Scientist: The target is a toxin from Tistrella mobilis.

Target sequence: MAAERPVRVSPRAEADLENIFAHTTARWGIQQAQTYHAGFIAAFRNLAAGRAGVMPAVRTGYLKLRVGMHVIYLKEGPATIDVIRILHAAMDVDRHL

Starting minibinder: MTRREQIIEFIRAVYRYFGRKAALYAREGRRFDEQDIEEELRELLERTGLSTLTDRKFERIADAFLSQFNELIDLIAAGIVELPDEREER

Predicted structure:
Amino acid sequence: MAAERPVRVSPRAEADLENIFAHTTARWGIQQAQTYHAGFIAAFRNLAAGRAGVMPAVRTGYLKLRVGMHVIYLKEGPATIDVIRILHAAMDVDRHL
Amino acid sequence: MTRREQIIEFIRAVYRYFGRKAALYAREGRRFDEQDIEEELRELLERTGLSTLTDRKFERIADAFLSQFNELIDLIAAGIVELPDEREER
């Protein structure tokens, strides 16, 4: 693999993932929740490899990447990719980011 | 507490316990084995009031978590993903 930038998951983004997994498990059951969760893992692999199709977010300095019904908000640096939040696509970015 | 709330609390406890250990295990070059997962899952199920699962359901859940958290270990060990340090979170 080409020298990739590690994806650093912030404490808030880690908590976002925990909450997403807990609520999707309660709604869909564990197997379907794990399939959904695997989408975020694949997104992290693609981000690290430079294969992800990120787009500018509304907030200056942020990029976004959609995964299912959620959006990964991130900052891209020369050494790392920092995942800041993972929010439901319907959420107001200015209030939560 | 409703069954939905019990499931949510159980999954949060699982994620917090095994997510933290996954970071440690990645640094140590370790992976979870089936017994590691099953012993803690039984304790967490009892604590959250979900201890009435059939053996088949329990095995399915345990296998899923074993796979999930060992994959996380692999990502951290490969330098693809970095999780926050507890000292950074405070």

Colleague: Every structure here is a model, so each effect on binding is a prediction, not a measurement.

Scientist: What does R60I do in the binder's third helix?

Colleague: The mutant scores level with the baseline, which stays. Isoleucine rests against the target's Q31 as arginine does, so the charge seems dispensable.

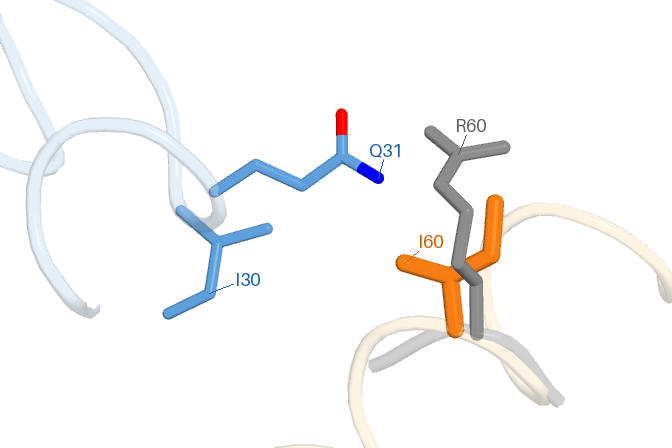
R60I beside target I30 and Q31, with the old side chain gray, the new one orange and target residues blue. Throughout, dashed lines are the polar contacts of just the one model drawn; the text goes by what most predictions agree on, which may be fewer bonds.

Scientist: And R4A, in the first helix?

Colleague: Predicted affinity is essentially unchanged. Arginine lies against the target's A26 and alanine hardly reaches it, suggesting that this contact contributes little.

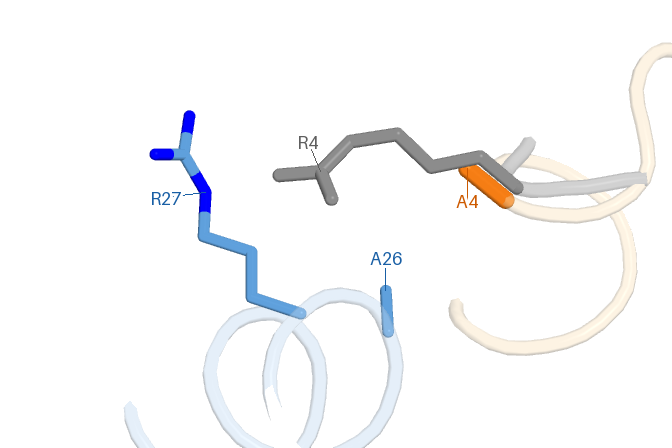
R4A near target A26 and R27.

Scientist: What about L75F, in the third helix?

Colleague: It ties with the baseline by the score. Leucine contacts the target's R45, and the larger ring also reaches I41, without evident benefit.

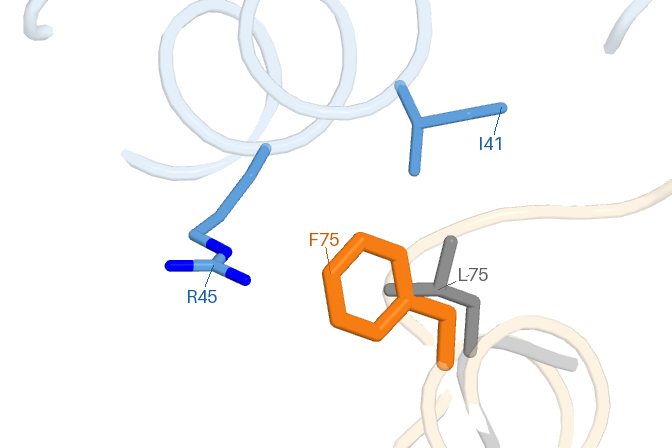
L75F with target I41 and R45.

Scientist: Suppose we combine I8A and R12N in the first helix with L83R in the tail loop.

Colleague: Predicted affinity falls sharply. Alanine nearly loses the target's A22, asparagine gives up arginine's hydrogen bond to N19, and the new arginine abandons leucine's hydrophobic contact with V9. The binder's E82 also loses its backbone hydrogen bond to V9. Any of these losses could matter.

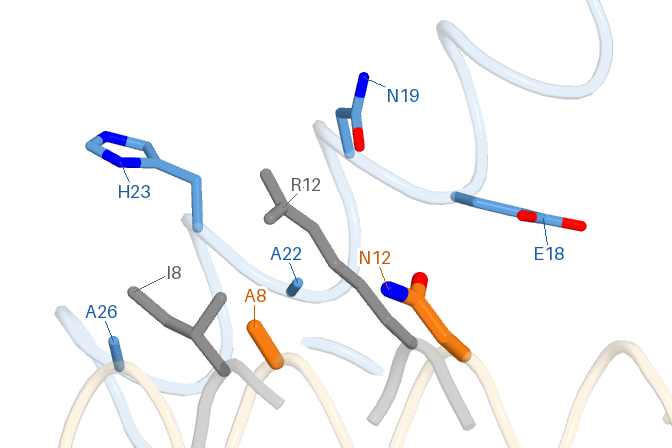
R12N and I8A facing target E18, N19, A22, H23 and A26.

Scientist: How about R16Y in the first helix, L75Y in the third and I80K in the tail?

Colleague: That mutant scores far below the baseline. Neither residue at binder position 16 holds a steady contact. Y75 adds the target's I41 and a hydrogen bond to R45, while K80 keeps the backbone bond to V7. These contacts don't explain the drop, though lysine near the positive R45 may be unfavorable.

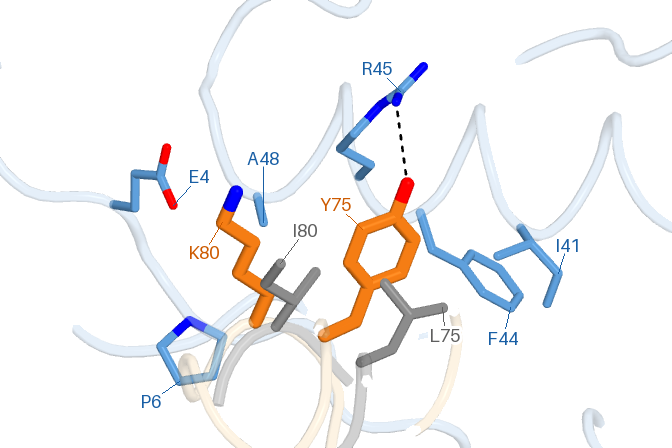
I80K and L75Y among target E4, P6, I41, F44, R45 and A48.

Scientist: What happens with F65L in the third helix, plus G79M and E82T in the tail?

Colleague: They are predicted to impair binding severely, and the mutant cannot be placed reliably. In the baseline, F65 meets the target's F21 and I30, and G79 grazes P6. E82 touches P6, forms a salt bridge with R8 and pairs its backbone with V7 and V9. Which change does the damage is unclear.

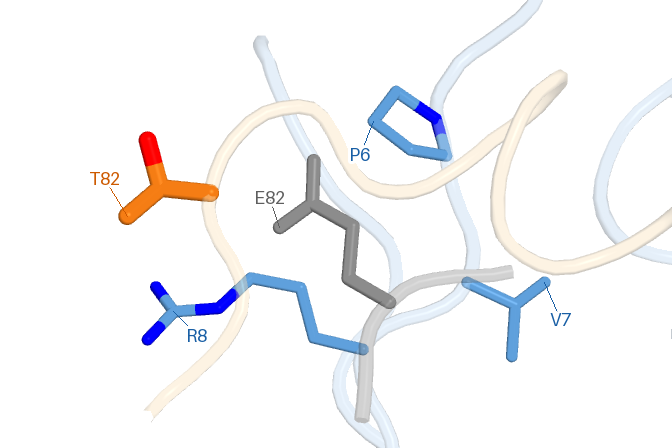
E82T near target P6, V7 and R8, with the mutant laid onto the baseline's pose.

Scientist: And F65H with the tail mutations I80Y and L83V?

Colleague: This is expected to be a much weaker binder. The more polar histidine only skims the target's F21 and I30, the shorter valine barely reaches V9, and the salt bridge from binder E82 to target R8 disappears. Tyrosine adds contacts with the target's A3, R45 and A48, but the thinner hydrophobic packing elsewhere may outweigh them.

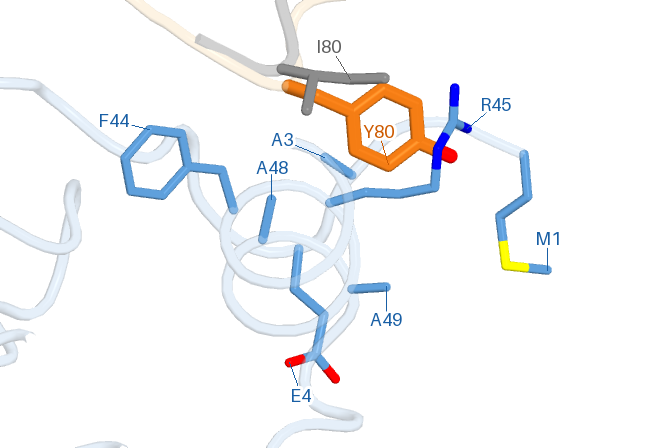
I80Y among target M1, A3, E4, F44, R45, A48 and A49.

Scientist: What about R4H, I8L and I11N, all in the first helix?

Colleague: The mutant is inferior by the score. Histidine loosens contact with the target's A26, and leucine keeps A22. Asparagine retains F21, A22 and T25, even hydrogen-bonding to T25. Burying a polar amide in that largely nonpolar patch is a plausible cost, though it isn't tested alone.

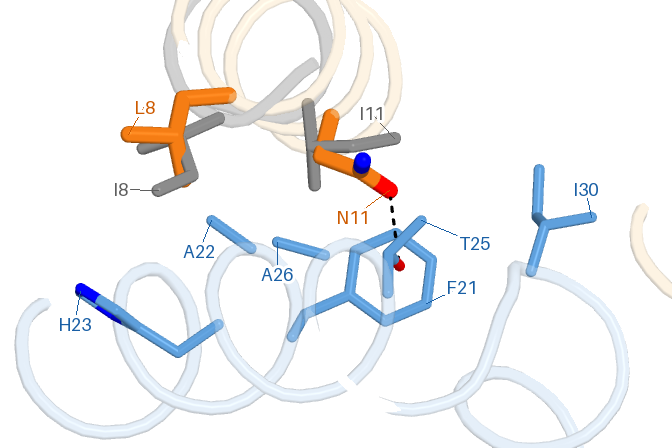
I11N and I8L against target F21, A22, H23, T25, A26 and I30.

Scientist: And R12K, in the same helix?

Colleague: Predicted affinity rises, and this becomes the baseline. Lysine keeps arginine's hydrogen bond to the target's N19 and adds packing against E18 and A22. Its slimmer, flexible chain may settle closer to the target helix while keeping a positive charge near the glutamate.

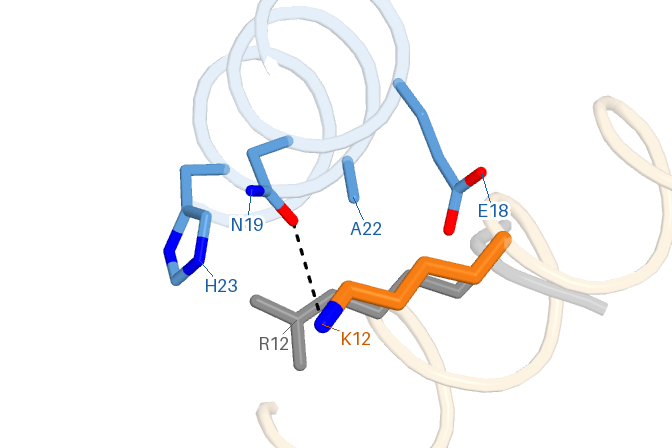
R12K with target E18, N19, A22 and H23.

Scientist: What do R4K and the tail mutation D85E do?

Colleague: They leave the score about where it is, and aren't kept. Both preserve charge. Lysine contacts the target's A26 as arginine does, and neither acid at binder position 85 engages the target steadily.

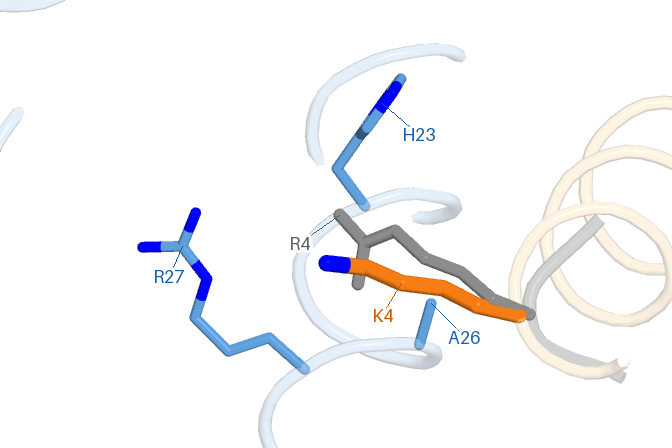
R4K beside target H23, A26 and R27.

Scientist: How about R60K with E82I?

Colleague: The pair is predicted to improve binding, and both are carried forward. Binder position 60 only brushes the target's Q31 either way. Isoleucine loses the salt bridge to R8 but keeps the packing on P6 and R8 and the backbone bonds to V7 and V9. Its beta-branched side chain favors an extended backbone, which may suit pairing with that strand, although the mutations aren't separated.

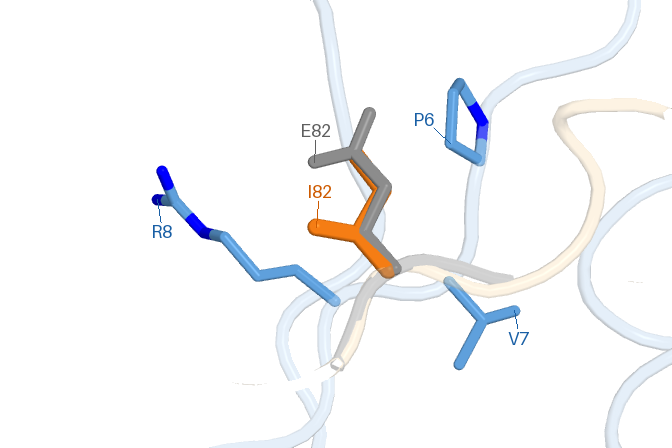
E82I along target P6, V7 and R8.

Scientist: And I82L, L83S and E88Q, all in the tail?

Colleague: Predicted affinity falls steeply. L82 loses the backbone bond to the target's V9, small polar serine gives up the packing on V9, and Q88 loses a faint touch on P11. The binder's P84 also leaves P11, and its K12 loses the bond to N19. The tail seems to loosen, with effects reaching the first helix.

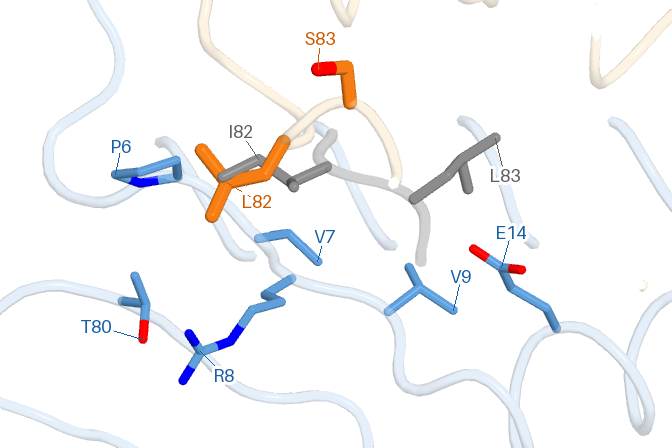
I82L and L83S near target P6, V7, R8, V9, E14 and T80.

Scientist: What does I80T do alone?

Colleague: It scores below the baseline. The backbone bond to the target's V7 survives, but threonine loses the contact that isoleucine now makes with R45. Other contacts shift in both directions. A larger nonpolar side chain probably covers the arginine's hydrocarbon stem better.

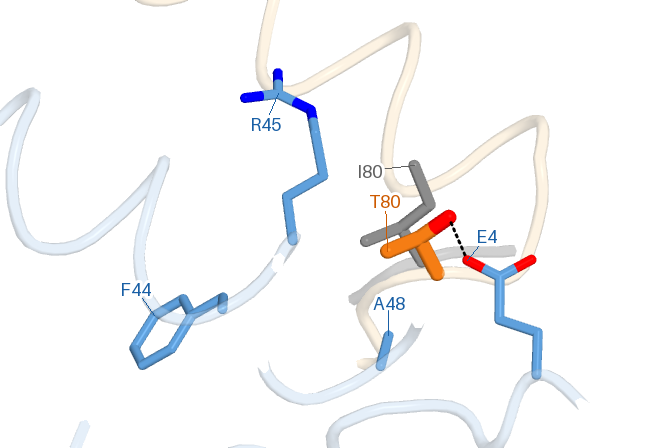
I80T with target E4, F44, R45 and A48.

Scientist: Suppose we make I8W in the first helix, F65I in the third and V81I in the tail.

Colleague: This is expected to be a stronger binder, and all three join the baseline. Tryptophan covers the target's A22 and H23 but gives up A26. I65 keeps F21 and releases I30, which the binder's I61 and A64 pick up, while its S67 gains a hydrogen bond to Q34. I81 contacts the target's F44 as valine does. The third helix may sit better, but no single mutation can take the credit.

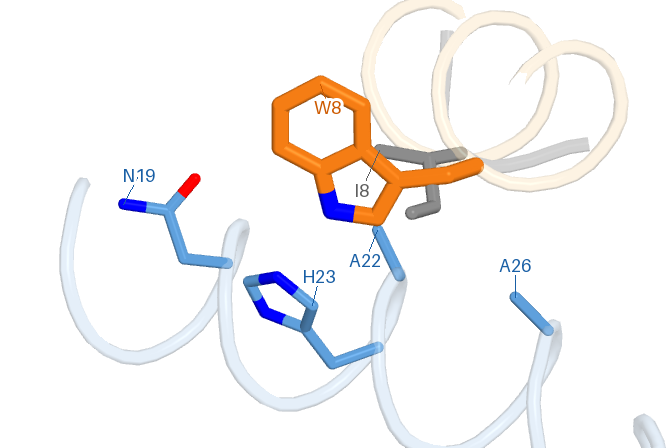
I8W facing target N19, A22, H23 and A26.

Scientist: What if we restore the arginines with K12R and K60R?

Colleague: Predicted affinity hardly moves, so the lysines stay. R12 trades contact with the target's A22 and the bond to N19 for a salt bridge with E18. Binder position 60 still only skims I30 and Q31. Lysine's earlier advantage at 12 may depend on its surroundings.

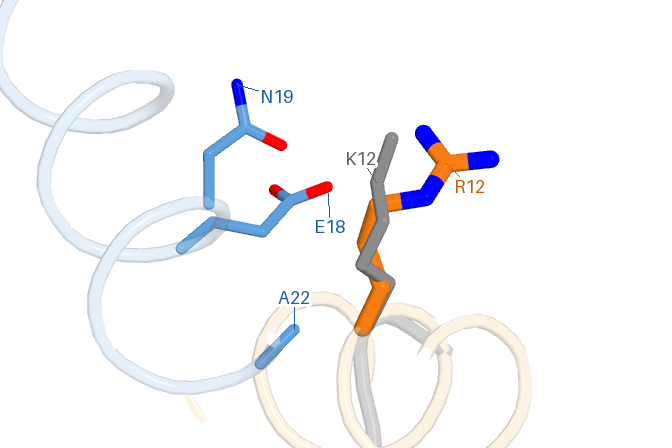
K12R beside target E18, N19 and A22.

Scientist: And I7E with I11M, in the first helix?

Colleague: They are predicted to impair binding. Glutamate loses isoleucine's contact with the target's A26, and the binder's R4 loses A26 too. Methionine still meets F21, A22 and T25. A charge may suit A26's methyl group poorly, though methionine's flexibility could also cost something.

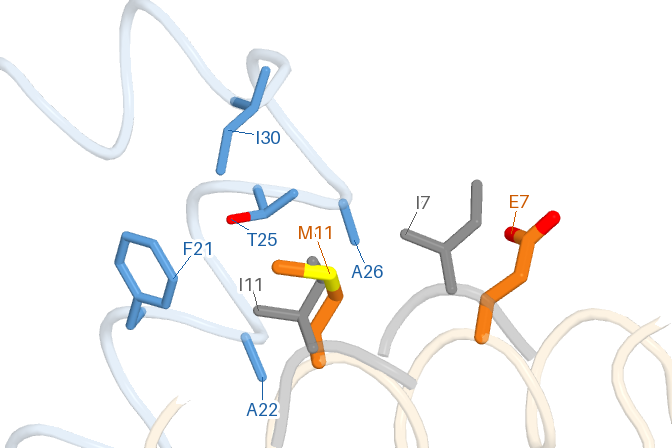
I11M and I7E near target F21, A22, T25, A26 and I30.

Scientist: What about Q68E in the third helix, with I81M and I82R in the tail?

Colleague: The mutant is far inferior by the score, and its position on the target is uncertain. In the baseline, Q68 contacts the target's F21 and H37, I81 meets F44, and I82 lies along P6 and R8. Placing glutamate by an aromatic ring or arginine beside another arginine could be costly, but that is conjecture.

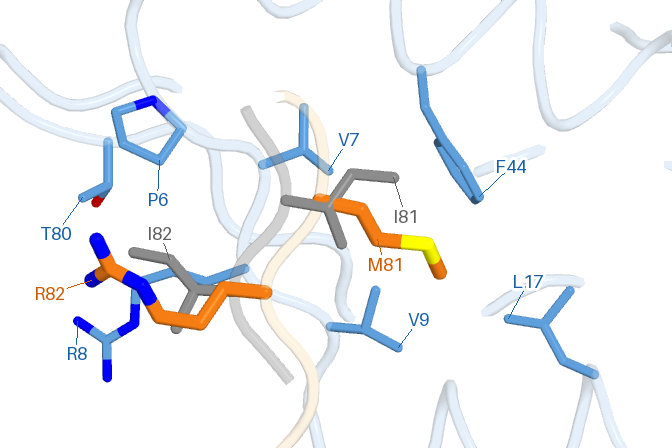
I82R and I81M among target P6, V7, R8, V9, L17, F44 and T80.

Scientist: And Y15I in the first helix, with I82L?

Colleague: It scores far below the baseline. Tyrosine spans the target's L17, E18, F21 and H37, hydrogen-bonding to H37, whereas isoleucine reaches only E18 and F21. The binder's K12 and R16 also lose packing on E18, and its I65 leaves F21. L82 keeps isoleucine's contacts, so losing tyrosine looks the likelier cause, although both mutants containing I82L fare badly.

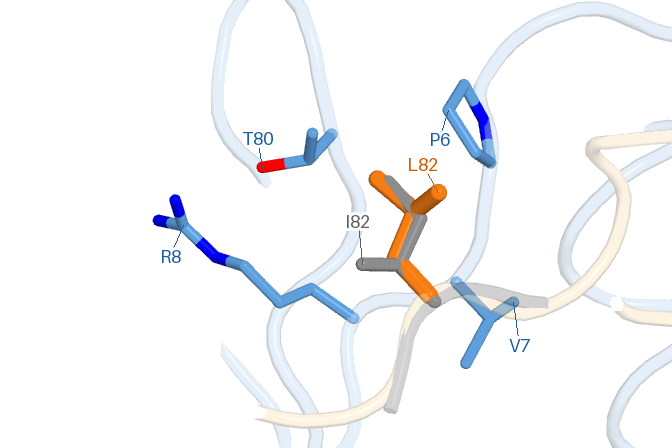
I82L along target P6, V7 and R8, with target T80 nearby.

Scientist: Which design comes out best overall?

Colleague: The one carrying I8W, R12K, R60K, F65I, V81I and E82I. It scores far above the start, and its interface is modeled with confidence.

Final sequence: MTRREQIWEFIKAVYRYFGRKAALYAREGRRFDEQDIEEELRELLERTGLSTLTDRKFEKIADAILSQFNELIDLIAAGIIILPDEREER

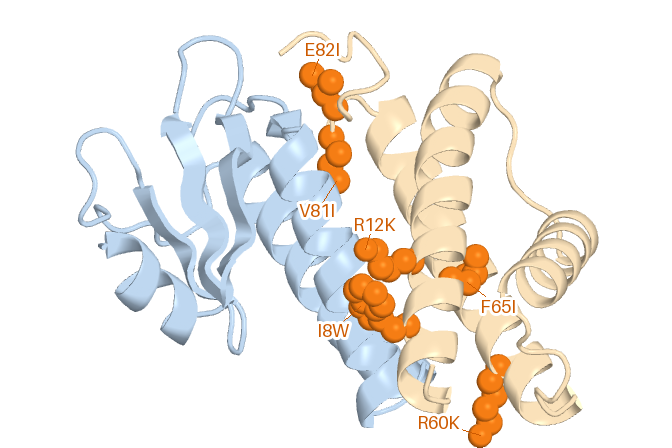
The final complex, with the target pale blue, the binder pale orange and side chains that differ from the start as orange spheres.

Scientist: So what does this target want from a binder?

Colleague: The predictions favor hydrophobic cover for its helices and backbone pairing with its strand, though much of the evidence comes from combined mutations. In the binder's first helix, that means nonpolar residues at 7, 8 and 11 over the target's F21 to A26, lysine or arginine at 12 near E18, and tyrosine at 15 reaching H37. In the third helix, the binder's I61, A64 and I65 cover the target's I30 and F21, while its S67 bonds to Q34 and its E71 pairs with R45.

In the tail, they favor isoleucines at 80 to 82 and leucine at 83, preserving backbone bonds to the target's V7 and V9 and packing against V9, F44 and R45. Binder positions 4 and 60 look tolerant. Avoid shrinking Y15 or L83, making the hydrophobic contacts polar, or giving up existing packing for an extra hydrogen bond.